# Interface replacements in a nanobody designed against YigI

The target is the medium/long-chain acyl-CoA thioesterase YigI from Pseudomonadota.

Target sequence: MTPEETNTLLMKRPFFRFLGFTIVNIEEGHVAAQMPFSESYIGNPVMNYYHGGIIASVMEAVASVAVWQDLRNRSPKPINLTVDYLRPAIAEPLNVRATVLRKGRRMASVEAVSWQAEPEISVAKGLFHFLLA

Starting nanobody, numbered sequentially rather than by an antibody scheme: EVQLVESGGGVVQPGRSLRLSCAASGFTFSDSLMHWVRQAPGKGLEWIGNIYINGSTYYNPSLKSLVTISRDDSTNTLYLQMNSLRAEDTAIYYCARNLLLTGLKILPEPFSWGKGTLVTVSS

All structures and binding outcomes here are computed, not measured in the laboratory.

## CDR1 and CDR2 beside the N-terminal helix

Compared with the parent (the best design so far, here the starting nanobody), S32H gives far weaker predicted binding. Binder S32 in CDR1 rests against target E4 and hydrogen-bonds to it, whereas the histidine candidate cannot be placed reliably on the target. The ring may be too large for a site that suits a small hydroxyl. S32 stays.

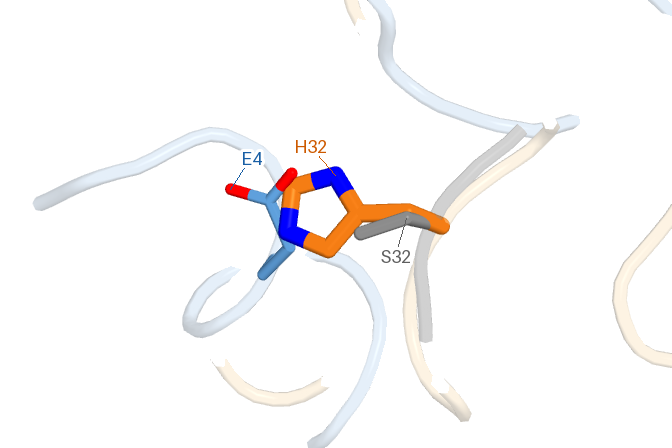
S32H near target E4, with the candidate overlaid on the parent's pose, the old side chain in gray, the new one in orange and the target in blue. These views use one predicted model apiece and draw its polar contacts as dashes; some don't hold up in repeat predictions, and the text doesn't count them.

Under I53P, predicted binding to the target is better. Binder I53 in CDR2 touches target N7 and T22, while proline keeps only the T22 contact. The contacts do not explain the gain, although proline's restricted backbone may steady the loop in a useful shape. This candidate becomes the parent.

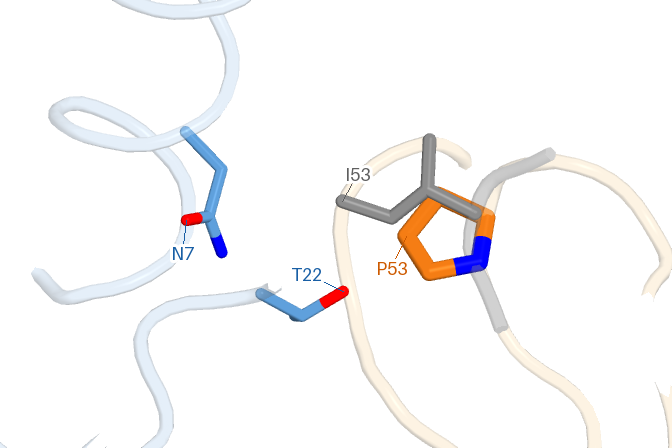
I53P beside target N7 and T22.

## CDR3 along the target's strands

The L99P+T102V form of the binder is modelled to grip the target far less tightly. In the parent, L99 grazes target V24, and T102 hydrogen-bonds to the target's A117 backbone and lies against P119. The candidate has no dependable bound arrangement. Valine lacks threonine's hydroxyl and proline could distort CDR3, but their effects cannot be separated. Neither is kept.

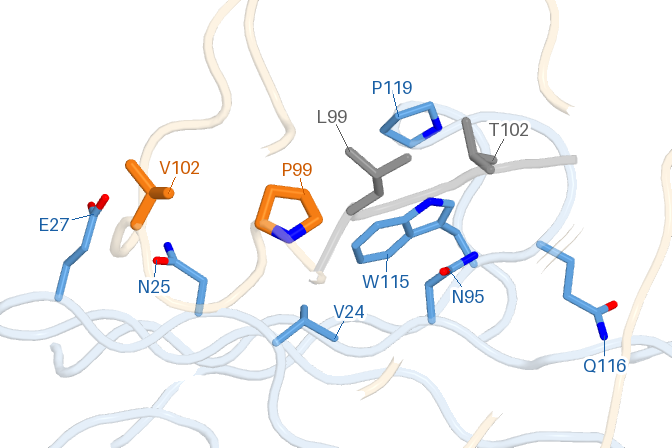
L99P+T102V overlaid on the parent's pose, with target residues including V24, W115, Q116 and P119.

The E109D candidate is expected to bind far less tightly than the parent. Binder E109 forms a salt bridge with target R97 while lying near the like-charged target E27. With aspartate, the binder's placement becomes uncertain. The charge is unchanged, so reach probably matters: a side chain shorter by one methylene may fail to meet the arginine. E109 is retained.

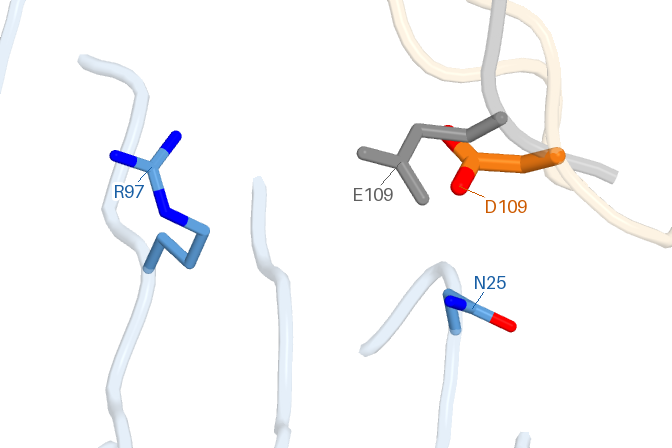
E109D with target N25 and R97.

## The helix face and the segment around target Q34

If D31G is made, the binder is predicted to bind better. Binder D31 hydrogen-bonds through its backbone to target N7, and also touches and hydrogen-bonds to T8. Glycine preserves only the N7 bond. A gain despite lost contacts suggests that glycine lets CDR1 settle more easily against the helix, or that it helps to remove a negative charge near target E4. D31G is carried forward.

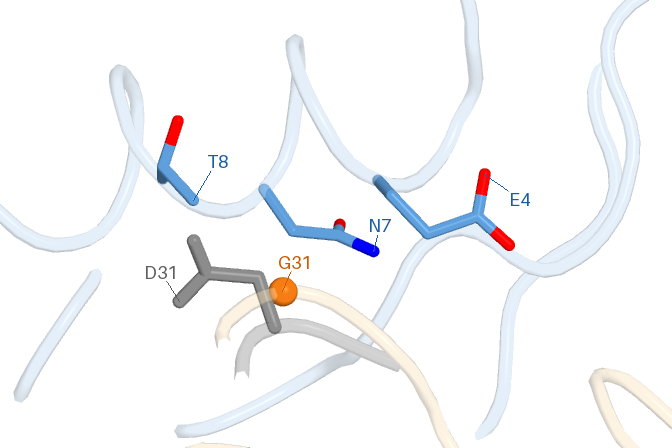
D31G with target E4, N7 and T8.

Relative to the parent, Y52W+P110G gives stronger computed binding. Binder Y52 hydrogen-bonds to target Q34 and lies over Q34, M35 and P36. Tryptophan covers the same residues, extends to P93 and bonds to the Q34 backbone. In CDR3, P110 has no persistent target contact, while G110 brushes target V24 and N25. The broader indole plausibly suits this proline-lined surface, but neither replacement is tested alone, so the credit is unassigned. Both enter the parent.

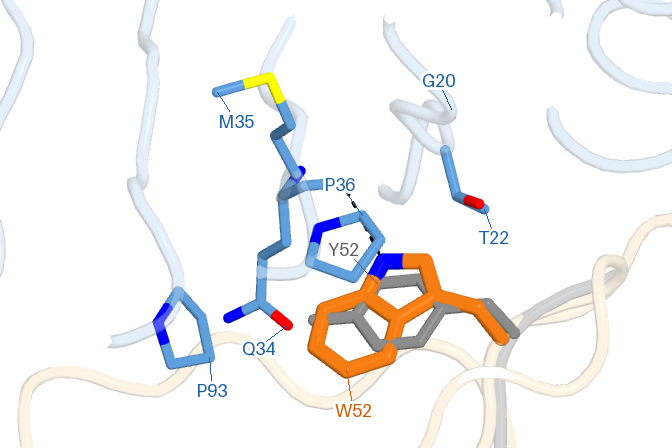
Y52W with target residues including Q34, M35, P36 and P93.

## CDR3 at the loop following target W115

Under G103S, predicted binding is essentially unaffected. Binder G103 shares a main-chain hydrogen bond with target Q116, whereas serine makes no lasting contact. That bond appears dispensable in this setting, but serine offers no advantage, and the parent keeps glycine.

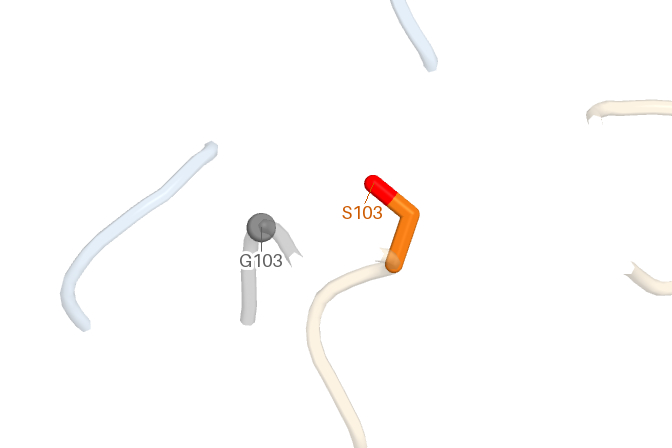
G103S, with the parent overlaid on the candidate's pose.

The T102Q form is modelled to hold the target about as tightly as the parent. Binder T102 hydrogen-bonds to target W115 and the backbone of Q116, A117 and E118, and rests against A117 through P119. Glutamine instead lies against W115 and P119 and bonds to the P119 backbone. Nearby, binder L100 gains contact with target A32, and the binder's L101 backbone bonds to W115. One polar network seems to substitute for another, and T102 is retained.

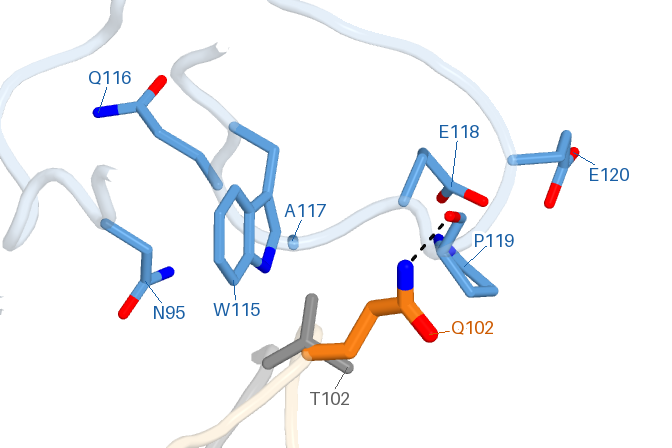
T102Q with target N95 and residues W115 through E120.

## The surface around target E4, N7 and T22

The T28R+R97G candidate is expected to bind far less tightly than the parent. Both original binder residues engage target E4: T28 by packing, and R97, at the base of CDR3, through a salt bridge. No reliable complex emerges for the candidate. Loss of the charge pair is a plausible cause, although the bulky arginine in CDR1 could also contribute. The parent is unchanged.

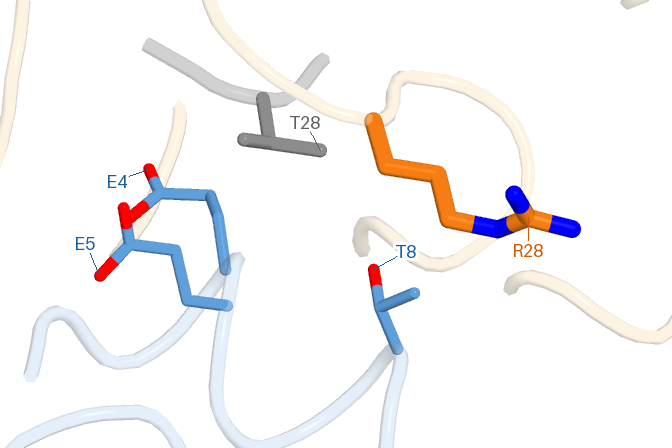
T28R with target E4, E5 and T8.

If S32A+L33I is introduced, predicted binding becomes much worse. Binder A32 touches target E4 as serine does in the parent. Binder L33, however, spans target T22, V24 and Q34, while isoleucine reaches only T22. Contacts also shift in CDR2: W52 loses its bond to the target's Q34 backbone, S56 leaves target P36, and Y58 trades target E92 for contact with P36 and a bond to the F37 backbone. Isoleucine branches closer to the main chain and may fit these strands poorly, but alanine's missing hydroxyl could matter too. Neither replacement is kept.

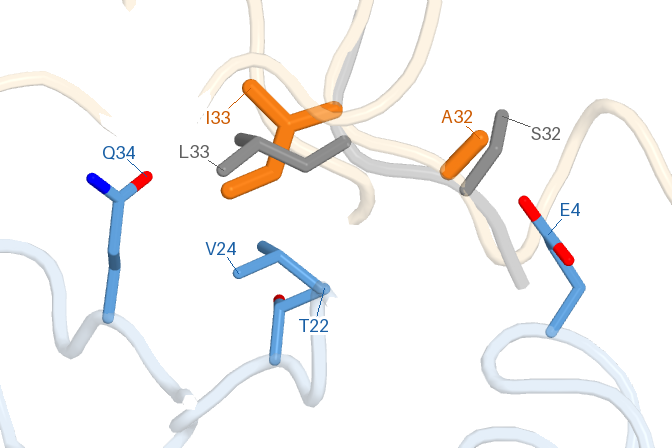
S32A+L33I with target E4, T22, V24 and Q34.

Against the parent, G31V gives weaker predicted binding. Valine preserves glycine's backbone bond to target N7 and adds packing against E4 and N7. Binder S32 gains a hydrogen bond to target E4, but binder P53 loses contact with target T22. The branched side chain may nudge the binder away from the strand, at a cost that the new helix contacts do not repay. G31 stays.

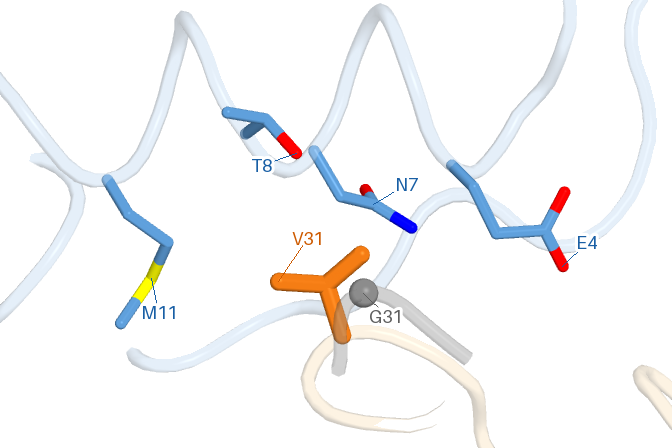
G31V with target E4, N7, T8 and M11.

Under P53Y, modelled binding is worse. In the current parent, P53 sits against target M11 and T22. Tyrosine keeps M11 but contacts G20 in place of T22. Both isoleucine and proline touch T22, so losing that contact may matter, as may losing proline's backbone constraint. The parent retains P53.

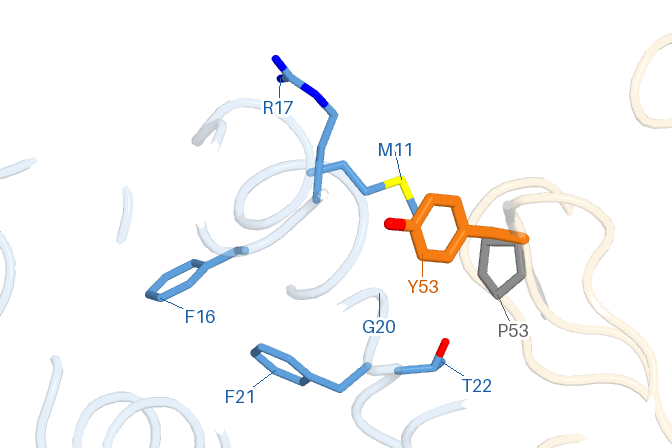
P53Y with target residues including M11, G20 and T22.

## Backbone contacts of CDR3 and CDR1

The L99G form is predicted to grip the target more tightly. Binder position 99 makes only glancing contact either way, with target Q34 as leucine and V24 as glycine. The new interactions come from its neighbors: N98 hydrogen-bonds to the target's V24 backbone, L100 meets target A33, and the L101 backbone bonds to target Q34. Glycine probably gives CDR3 the room or flexibility to lie closer along the strands. This candidate becomes the parent.

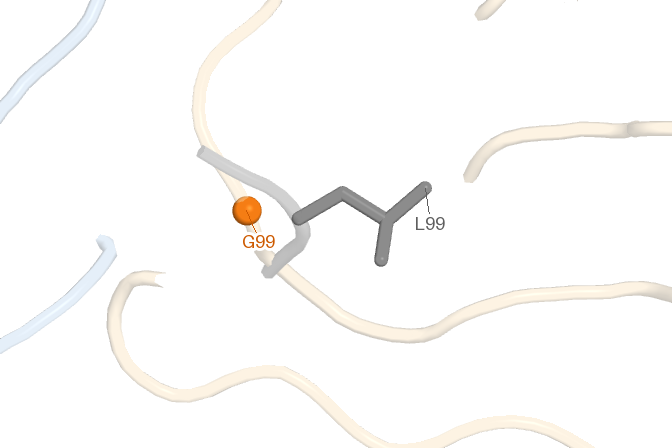
Close-up of L99G in the binder.

The G31Y candidate is expected to bind far less tightly than the parent. Binder G31 bonds through its backbone to target N7, while the tyrosine candidate yields no trustworthy placement. Glycine also outranks aspartate and valine here, which suggests that a close approach to the helix leaves little room for a side chain, least of all an aromatic ring. G31 is kept.

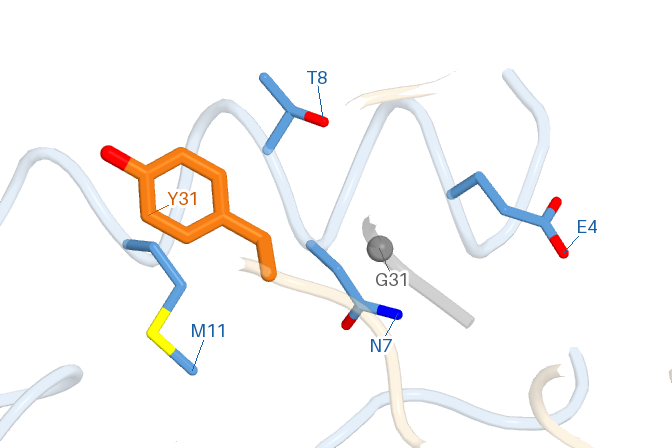
G31Y with target E4, N7, T8 and M11.

If G103Y is made, the binder is predicted to bind worse. Binder G103 now forms main-chain hydrogen bonds with target Q116 and A117; tyrosine keeps the A117 bond and leans on that residue. Binder T102 loses its bonds to target W115 and the Q116 backbone, and binder L101 loses its backbone bond to target Q34. Since serine is tolerated in an earlier parent, the likely problem is bulk that displaces neighboring residues. The replacement is not kept.

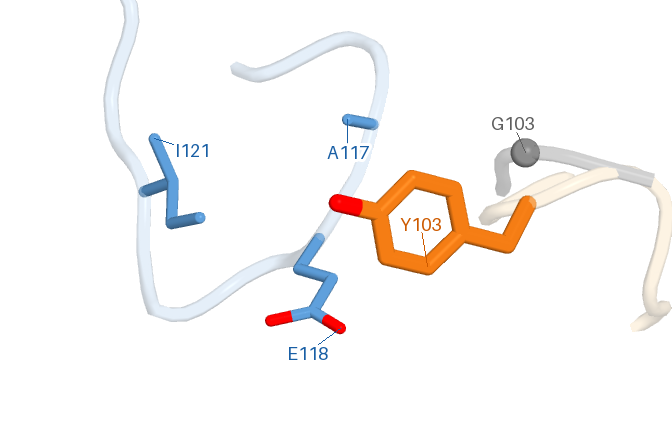
G103Y with target A117, E118 and I121.

## The interface as a whole

The best design carries D31G+Y52W+I53P+L99G+P110G, and its predicted binding is far better than that of the starting nanobody, with a confidently modelled interface.

Final sequence: EVQLVESGGGVVQPGRSLRLSCAASGFTFSGSLMHWVRQAPGKGLEWIGNIWPNGSTYYNPSLKSLVTISRDDSTNTLYLQMNSLRAEDTAIYYCARNGLLTGLKILPEGFSWGKGTLVTVSS

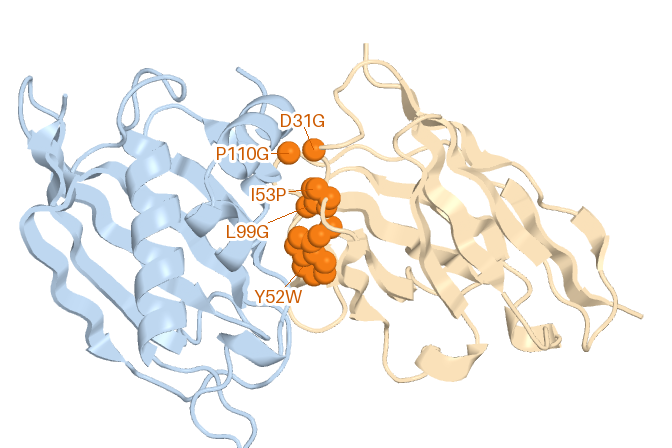
The final complex, with the target in pale blue, the binder in pale orange and side chains that differ from the start as orange spheres.

At the target's N-terminal helix, the predictions favor binder R97 and N98 as charged and polar partners for E4, with F27 packed alongside. Glycine is preferred at binder position 31, whose backbone bonds to target N7, and a small residue such as serine at 32.

Across the strands and adjoining loops, they favor well-fitted nonpolar side chains: binder L33 and L100 on target V24, and compact P53 on target T22. Aromatic W52 and Y58 cover the target's P36 and P93 patch, although W52 is supported only together with G110. Binder position 109 needs glutamate's length, apparently to reach target R97.

In CDR3, they favor glycine at 99, a side chain able to hydrogen-bond at 102 (threonine or glutamine), and a small one at 103 (glycine or serine). The replacements to avoid are those that add bulk at 31, 32, 53 or 103 or shorten the acid at 109, along with the pairs L99P+T102V, T28R+R97G and S32A+L33I. Where the binder's backbone meets this target, leaving it room is generally predicted to help more than adding side-chain contact.